# A minibinder at the sheet edge of a Bacteroidales ACT domain-containing protein

The binder covers an exposed β-strand edge on its target, an ACT domain-containing protein from Bacteroidales. On one side of that edge lies a largely hydrophobic groove between sheet and helix, and on the other a more polar sheet face.

Target sequence: MLIKQLSIFLENKKGRFTEVAKILGEAGVNMSAFTVAENSDFGILRLIVSDTEKAISVLREKLYAVSVADVVCLHCPNQPGALAKAMDIITSAGIFIEYMYAFSQGDAANVIIRPDDVNKCAEVLKANKLELIAASDLYKL

Starting binder, 82 residues: GVEEKIAEIYRLIEELKAKPGVRVKYRFYKEDGSSFFEFSAFYEKTGRRFELYAHFKTKGEPSEDMLDFVIAFLQVVLKYVQ

Structure prediction before any mutation:
Amino acid sequence: MLIKQLSIFLENKKGRFTEVAKILGEAGVNMSAFTVAENSDFGILRLIVSDTEKAISVLREKLYAVSVADVVCLHCPNQPGALAKAMDIITSAGIFIEYMYAFSQGDAANVIIRPDDVNKCAEVLKANKLELIAASDLYKL
Amino acid sequence: GVEEKIAEIYRLIEELKAKPGVRVKYRFYKEDGSSFFEFSAFYEKTGRRFELYAHFKTKGEPSEDMLDFVIAFLQVVLKYVQ
Repeated sequence: MLIKQLSIFLENKKGRFTEVAKILGEAGVNMSAFTVAENSDFGILRLIVSDTEKAISVLREKLYAVSVADVVCLHCPNQPGALAKAMDIITSAGIFIEYMYAFSQGDAANVIIRPDDVNKCAEVLKANKLELIAASDLYKL
Repeated sequence: GVEEKIAEIYRLIEELKAKPGVRVKYRFYKEDGSSFFEFSAFYEKTGRRFELYAHFKTKGEPSEDMLDFVIAFLQVVLKYVQ
């Protein structure tokens, strides 16, 4: 239920996403979800990819600084209260969210969550019958 | 309708911007026949820190479903940072 996410540190953000996408594409690695976290001095590109080890290898060969983290992906049905319910469950369990990013997929949204306790987060969401998406399902575009 | 939901989104963003320790950036824009909502928020206050990002795309004009999710997303953020 935990998903591997890459964090790629970008000193010059212009053109770097396109370069990363090209490197991964030439290696046969698909990107399923991404976001760019930005400040004035650098960016962090967060990716979920079809082959984490291959992606790490090819990106590090190109001298990118890459780290890996575990995350969960919450499938949010398209109804107004579903996301709020999920977040109430997480916060009531004493779990803090370090970051999250949402993206649309068809009629629903998926939310990638990096909590301070990924195992507990996955456990409480499953115990409350919220839908977590496996990595293999994310790789289906 | 759509206009009412867009107005609610702006109201929620203004409420969020007024919270101590919160910084917000956002864009609504259209490109290549699609509508986009991009959002980022940073929260840091007394031992708590988080980052939030959203990127939503829909063909044509913003759909009510997309706007409903954006509203729900912002409501969650407001609750979390209070």

The binder's third strand pairs with the backbone of target Glu98, Met100 and Ala102, while its second helix lies against target Leu83, Ala84 and Met87. Nothing here is measured in a lab: the structures are predicted, and each effect is judged by computation. Each variant is compared with the parent, meaning the best design up to that point.

## The groove around target Met100 and Leu83

Histidine in place of Phe50, with isoleucine in place of Leu52, ranks worse than the starting design. In the parent, these third-strand residues rest on target Ile97 and Met100, respectively. The variant cannot be placed reliably, so poorer hydrophobic packing is only a plausible explanation.

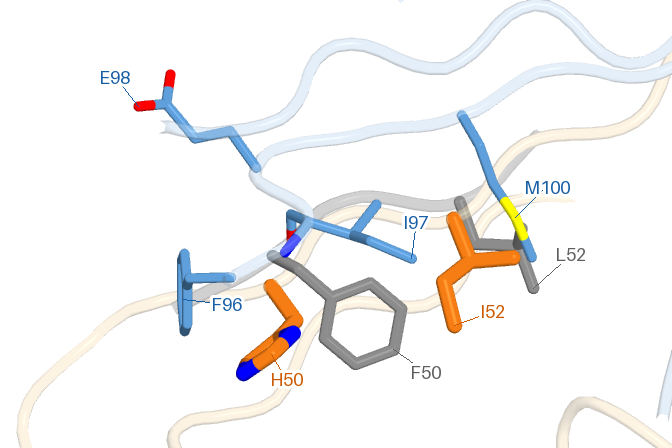
Histidine in place of Phe50 and isoleucine in place of Leu52 near target Ile97 and Met100, with old side chains gray, new ones orange and target residues blue. The close-ups each come from a single predicted structure, whose polar contacts are dashed; the description keeps to bonds found in a majority of the models.

Methionine in place of Phe73, on the second helix, outperforms the parent by a wide margin in silico. The phenylalanine touches target Leu83 and Ala102, whereas methionine keeps only Leu83, and binder Tyr80 shifts its packing from target Ile97 to Met87. A flexible side chain may let the helix settle better than a rigid ring does. This variant becomes the parent.

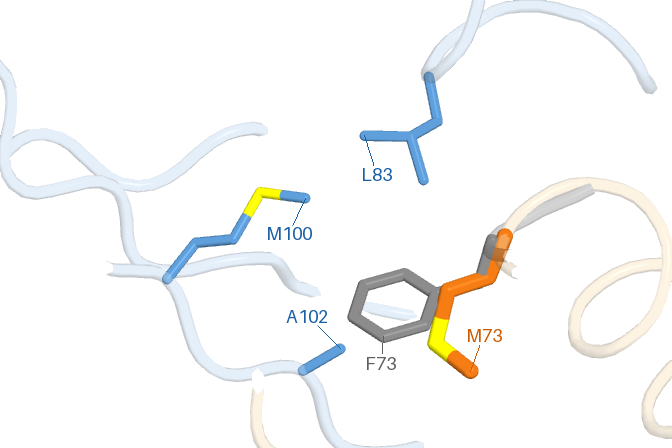
Methionine in place of Phe73, with target Leu83, Met100 and Ala102.

Tyrosine in place of Phe42 plus arginine in place of Leu52 is predicted to be very damaging. Binder Phe42, on the second strand, only grazes target Glu38, while Leu52 sits against target Met100. No dependable complex emerges, and a charge in the hydrophobic groove is the likelier cause, although the pair leaves that open.

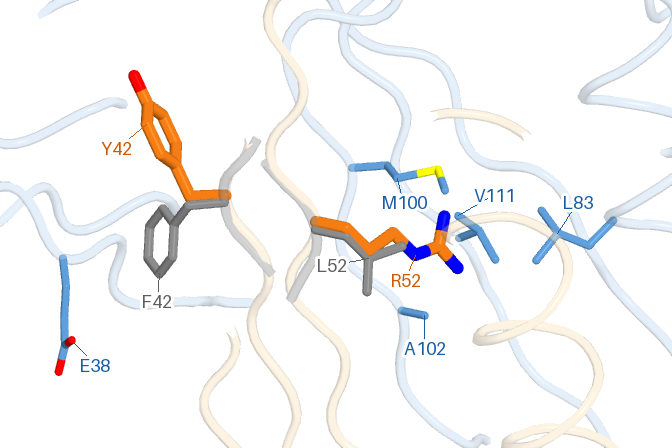
Arginine in place of Leu52 and tyrosine in place of Phe42, overlaid on the parent's pose beside target Glu38, Leu83 and Met100.

## The sheet face around target Thr35 and Arg46

The calculation favors histidine in place of Tyr53 together with alanine in place of Asp65. On the third strand, His53 keeps the tyrosine's backbone pairing and its packing on target Thr35 and Ala37. On the helix, Asp65 only brushes target Asn78, whereas Ala65 lies against target Asp107. Binder His55 also gains packing and a hydrogen bond with target Thr35.

The smaller ring may make room for His55, and alanine may avoid repulsion from target Asp107, but their contributions cannot be separated. Both substitutions are carried forward.

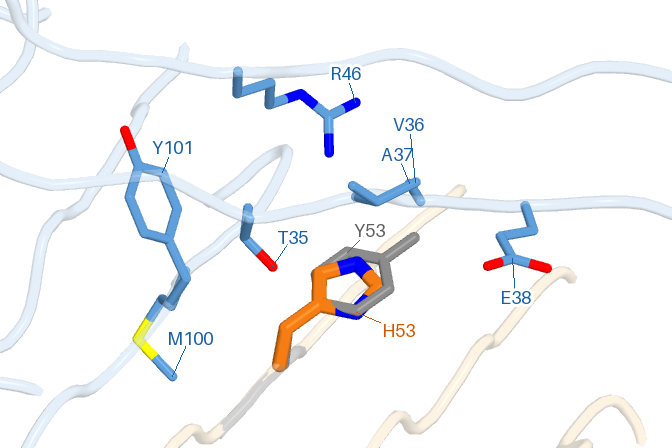
Histidine in place of Tyr53, with target Thr35, Ala37 and Tyr101.

Phenylalanine in place of His53, combined with leucine in place of Tyr80, ranks far worse. Phe53 keeps the strand pairing but loses target Ala37, and binder His55 lets go of target Thr35. Near the helix end, Tyr80 packs on target Met87 and Thr91 and hydrogen-bonds to the backbone of target Ile97. Leucine lacks the reach and the hydroxyl, and makes only glancing contacts. Either site could account for the drop.

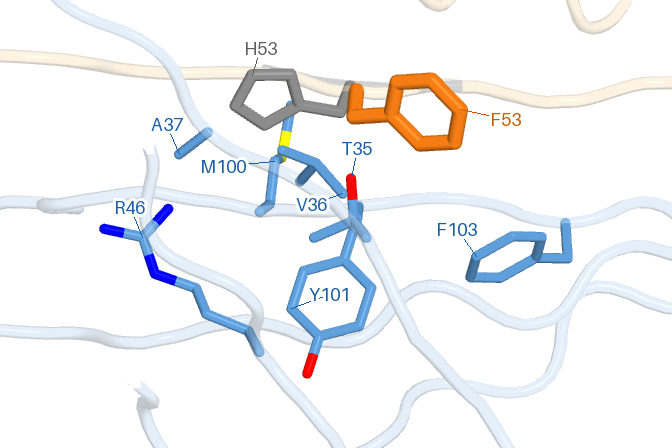
Phenylalanine in place of His53, with target Thr35, Ala37 and Tyr101.

Glutamate in place of His55, again with leucine in place of Tyr80, is strongly disfavored by the calculation. Glu55 retains the third strand's backbone bonds and meets target Phe103, but gives up target Thr35. Leu80 again loses the tyrosine's hydrogen bond, and binder Phe56 and Ala65 lose target Phe103 and Asp107, respectively. Both Leu80 variants also disturb His55, so the cost of leucine alone is unknown.

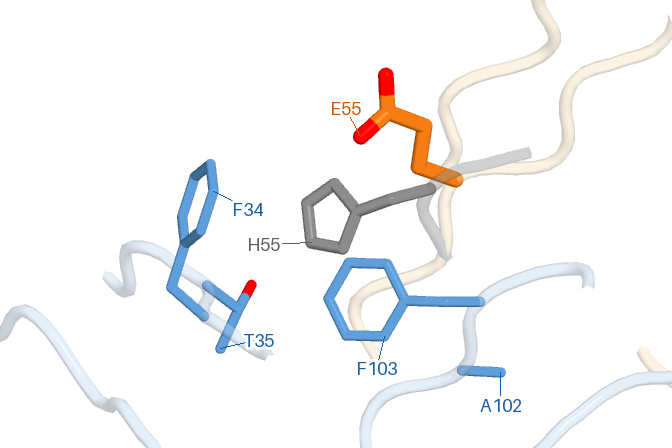
Glutamate in place of His55, with target Thr35, Ala102 and Phe103.

Lysine in place of Glu51, on its own, ranks far below the parent. This third-strand glutamate forms a salt bridge with target Arg46 while its backbone pairs with target Glu98 and Met100. The lysine variant has no trustworthy pose, as might be expected when an attraction becomes a repulsion.

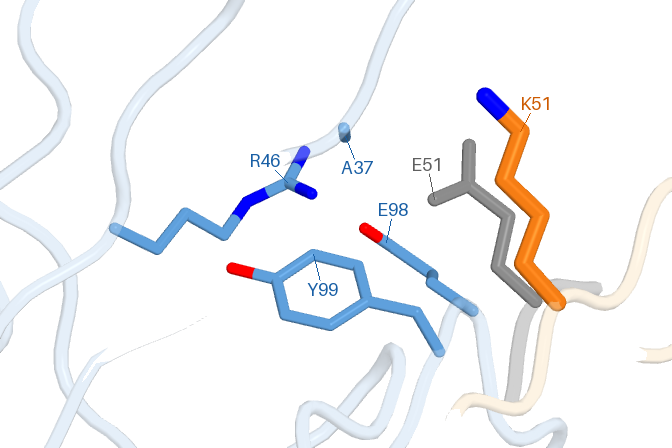
Lysine in place of Glu51, with target Arg46, Glu98 and Tyr99.

Arginine in place of His53 with leucine in place of Val76 is predicted to impair binding severely. Arg53 leaves target Thr35 and Ala37 for target Val36, hydrogen-bonding to its backbone, and binder His55 loses target Thr35. On the helix, Leu76 keeps target Met87 but trades Leu83 and Ala84 for Met100, while binder Met73 also loses target Leu83. The longer side chains may unsettle both sides of the interface.

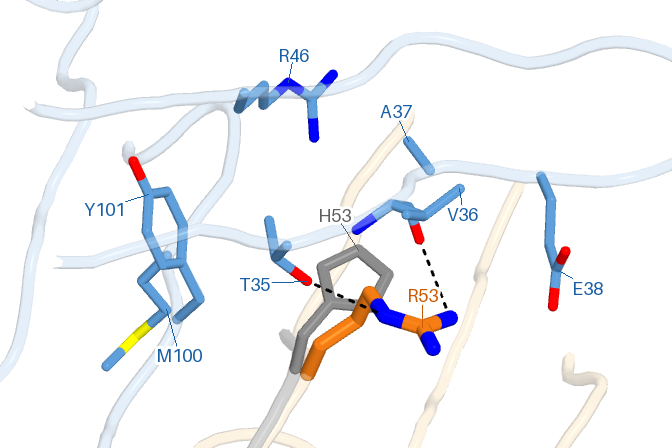
Arginine in place of His53, with target Thr35, Val36 and Ala37.

Methionine in place of Arg48 plus serine in place of Glu51 greatly underperforms in silico. Binder Arg48, early in the third strand, hardly reaches target Phe96, so removal of the salt bridge to target Arg46 seems the more important change. The predicted placement is too uncertain to confirm this.

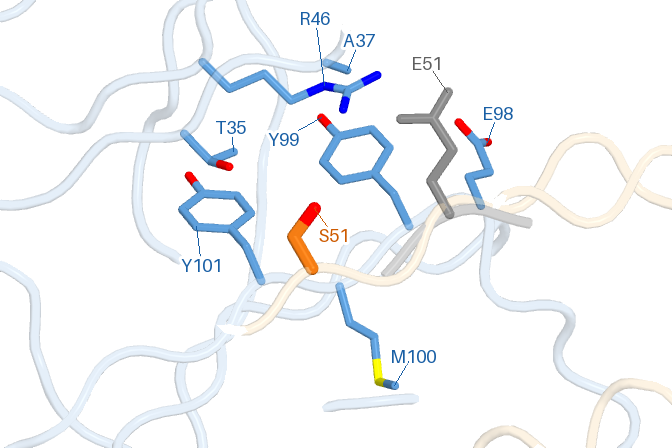
Serine in place of Glu51, overlaid on the parent's pose beside target Arg46 and Tyr99.

## The paired strand and its flanks

A variant with histidine in place of Phe42 and isoleucine in place of Phe69 ranks much worse. From the binder helix, Phe69 spans target Cys76, Leu83 and Ala109, but isoleucine reaches only Ala109, which suggests an underfilled groove. His42 loses the light touch on target Glu38. Binder His55 and Tyr80 stop packing on target Thr35 and Met87, and new contacts with target Asn78 and Phe96 apparently do not compensate.

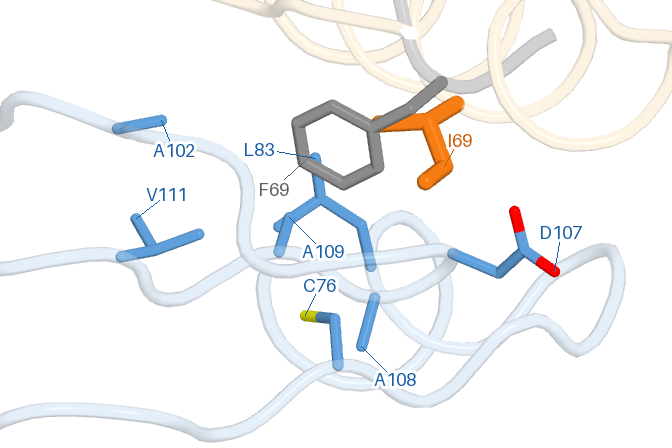
Isoleucine in place of Phe69, with target Cys76, Leu83 and Ala109.

Arginine in place of Glu51 is predicted to be highly damaging. The backbone pairing survives and Arg51 touches target Ala37, but a positive charge now sits beside target Arg46 where the salt bridge was. Binder His53 loses target Ala37 and His55 loses target Thr35, so the repulsion may disturb a whole row of side chains.

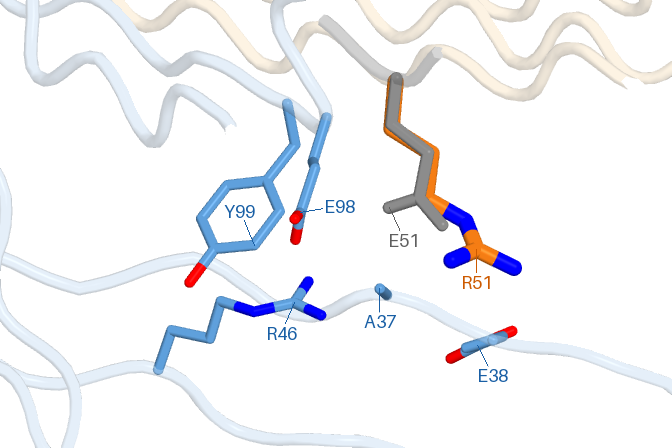
Arginine in place of Glu51, with target Ala37 and Arg46.

The calculation strongly disfavors aspartate in place of Lys25 together with glycine in place of Ala54. Lys25, on the binder's first strand, forms a salt bridge with target Glu38, whereas aspartate makes no lasting contact. Binder position 54 only skims target Ala102 either way, though glycine may loosen the third strand. Packing also shifts elsewhere, and neither substitution can be singled out.

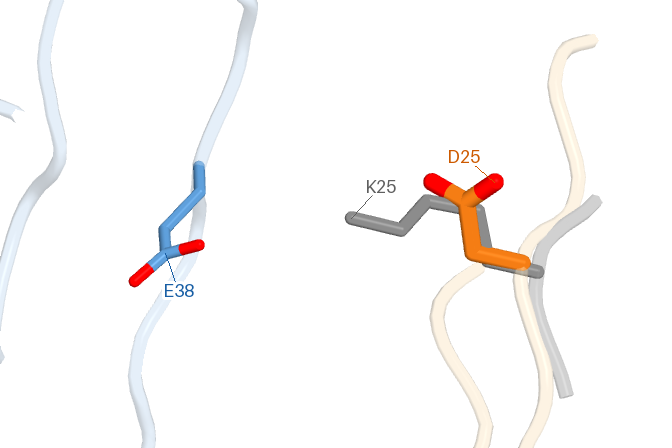
Aspartate in place of Lys25, with target Glu38.

Histidine in place of Lys25, paired with tryptophan in place of Glu51, ranks far worse. The salt bridges to target Glu38 and Arg46 both disappear, as does the hold of binder His55 on target Thr35. Trp51 lies against target Ala37 and Tyr99, but that packing seems a poor exchange for complementary charge.

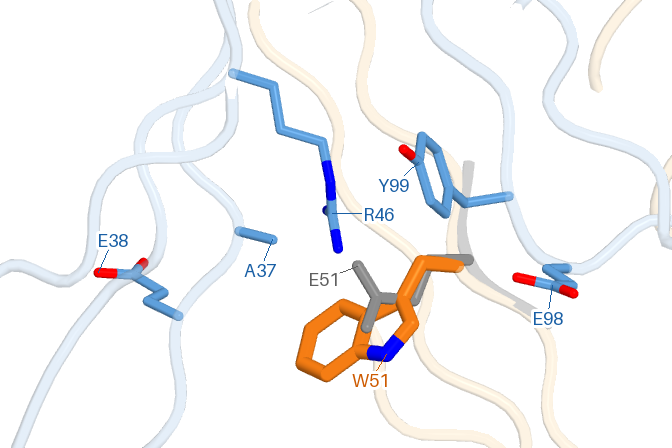
Tryptophan in place of Glu51, with target Ala37, Arg46 and Tyr99.

Proline in place of His55 with leucine in place of Phe56 is predicted to impair binding greatly. In the parent, the His55 backbone pairs with target Ala102 and Ser104, and Phe56 covers target Ala102, Phe103, Ser104 and Ala109. The variant has no reliable placement. Proline lacks an amide hydrogen and fits strands poorly, so it probably breaks the pairing.

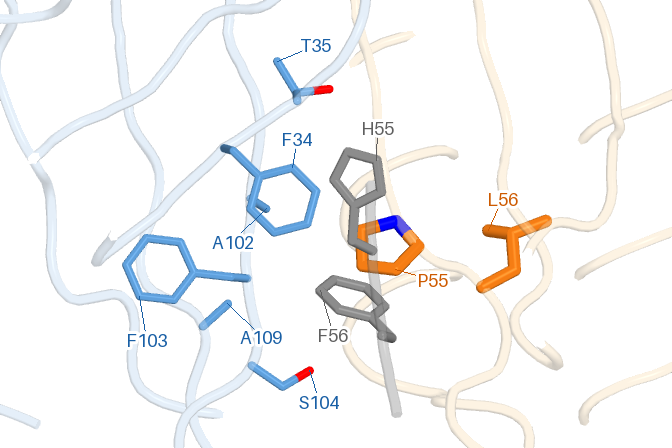
Proline in place of His55 and leucine in place of Phe56, with target Thr35, Ala102, Phe103 and Ser104.

Glutamate in place of Arg49, on the third strand, underperforms heavily in silico. Both side chains make only marginal contact with target Ile97 and Glu98, and the one loss is the packing of binder His55 on target Thr35. The contacts do not explain so large an effect, though repulsion from target Glu98 is possible.

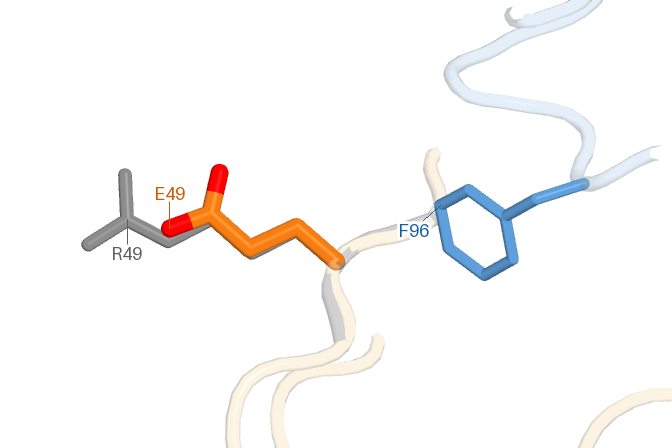
Glutamate in place of Arg49, with target Phe96.

With tyrosine in place of Glu51 and leucine in place of His55, the design ranks much worse. Tyr51 exchanges the salt bridge for packing on target Ala37 and Tyr99. Leu55 loses target Thr35 and the backbone bond to target Ser104. Binder His53 picks up a hydrogen bond to target Thr35 while losing Ala37, which appears too little to replace the missing polar contacts.

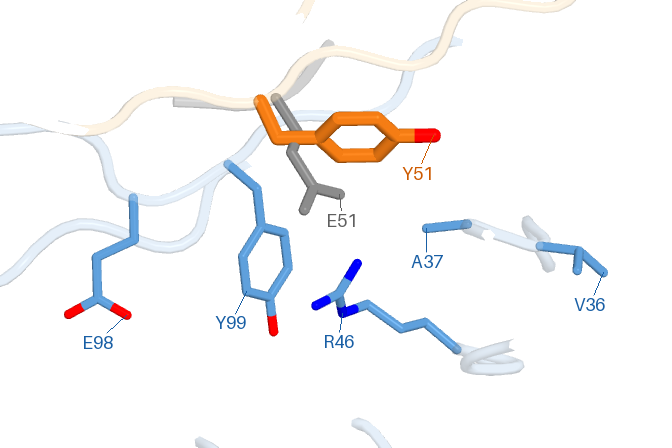
Tyrosine in place of Glu51, with target Ala37, Arg46 and Tyr99.

## The pocket around target Ala102

Isoleucine in place of Phe42 with leucine in place of Phe56 is predicted to be advantageous. Binder position 42 still only grazes target Glu38. Leu56 keeps target Ala102 and Phe103 while releasing Ser104 and Ala109, and binder Phe69 gains target Ala102 and Val111. A smaller neighbor may let that ring sit deeper, although Ile42 could also contribute. The result points toward proline as the problem in the earlier Leu56 variant. Both substitutions join the parent.

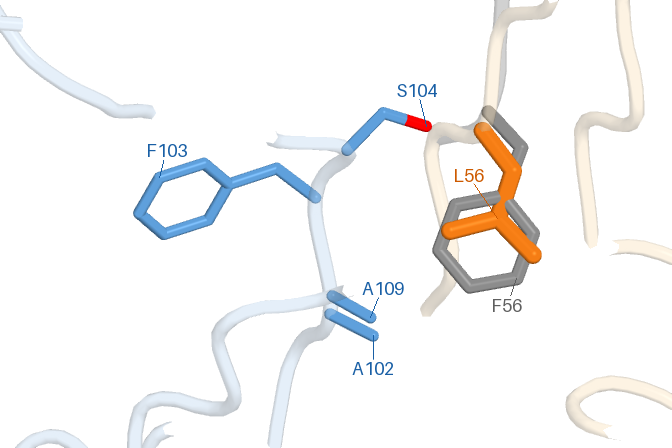
Leucine in place of Phe56, with target Ala102, Phe103, Ser104 and Ala109.

Arginine in place of Ala54 is heavily disfavored by the calculation. The alanine scarcely touches target Ala102, but side chains alternate along a strand, which puts it on the groove side with binder Leu52 and Leu56. The variant yields no convincing pose, probably because a long, charged residue does not fit there.

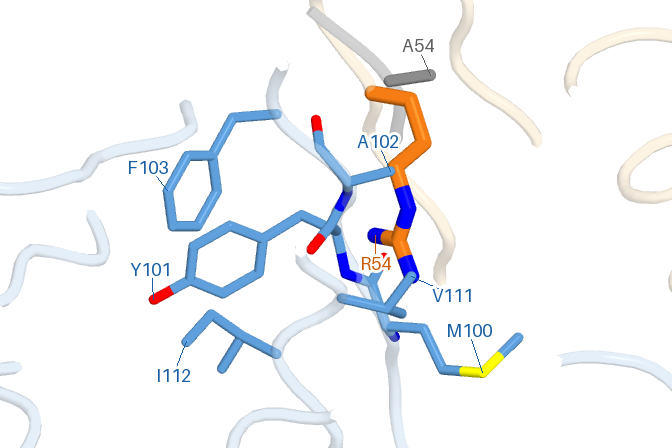
Arginine in place of Ala54, overlaid on the parent's pose beside target Met100, Ala102 and Val111.

Lysine in place of Arg49 plus valine in place of Leu56 ranks far worse. Lys49 keeps the charge and remains peripheral. Val56 moves from target Ala102 and Phe103 to Ser104, and although binder His55 and Lys57 now pair with that serine's backbone, binder Phe69 loses target Cys76 and Leu83. The shorter, branched residue may shift the packing in the groove, but an effect of lysine cannot be excluded.

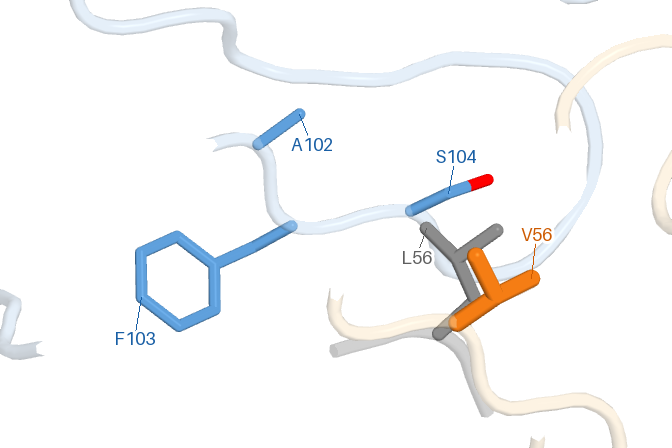
Valine in place of Leu56, with target Ala102, Phe103 and Ser104.

## The interface as a whole

The best design carries Ile42, His53, Leu56, Ala65 and Met73, and it ranks far better than the start.

Its sequence: GVEEKIAEIYRLIEELKAKPGVRVKYRFYKEDGSSFFEFSAIYEKTGRRFELHAHLKTKGEPSEAMLDFVIAMLQVVLKYVQ

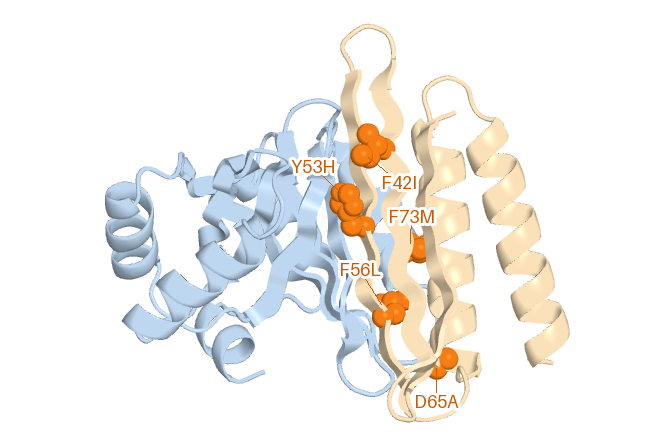
The final complex, with the target pale blue, the binder pale orange and side chains that differ from the start as orange spheres.

The predictions favor a binder strand that pairs with target Glu98, Met100 and Ala102 and has two distinct faces. On the polar face, the clearest preference is for Glu51 opposite target Arg46. Binder His53 and His55 suit the surface around target Thr35. Binder Arg49 is preferred to glutamate, and Lys25 appears worth keeping near target Glu38.

Toward the groove, the predictions favor hydrophobic binder residues of matched size: Phe50, Leu52, a small Ala54 and Leu56 on the strand, with a broad Phe69, a flexible Met73 and a compact Val76 on the helix. At the helix end, binder Lys79 pairs with target Asp88, and Tyr80 hydrogen-bonds to the backbone of target Ile97. Many of these preferences rest on paired substitutions, and Lys79 is never varied.

The calculations argue against positive charge at binder position 51, charged side chains in the groove, proline or glycine in the paired strand, and trading the modelled salt bridges and hydrogen bonds for extra bulk.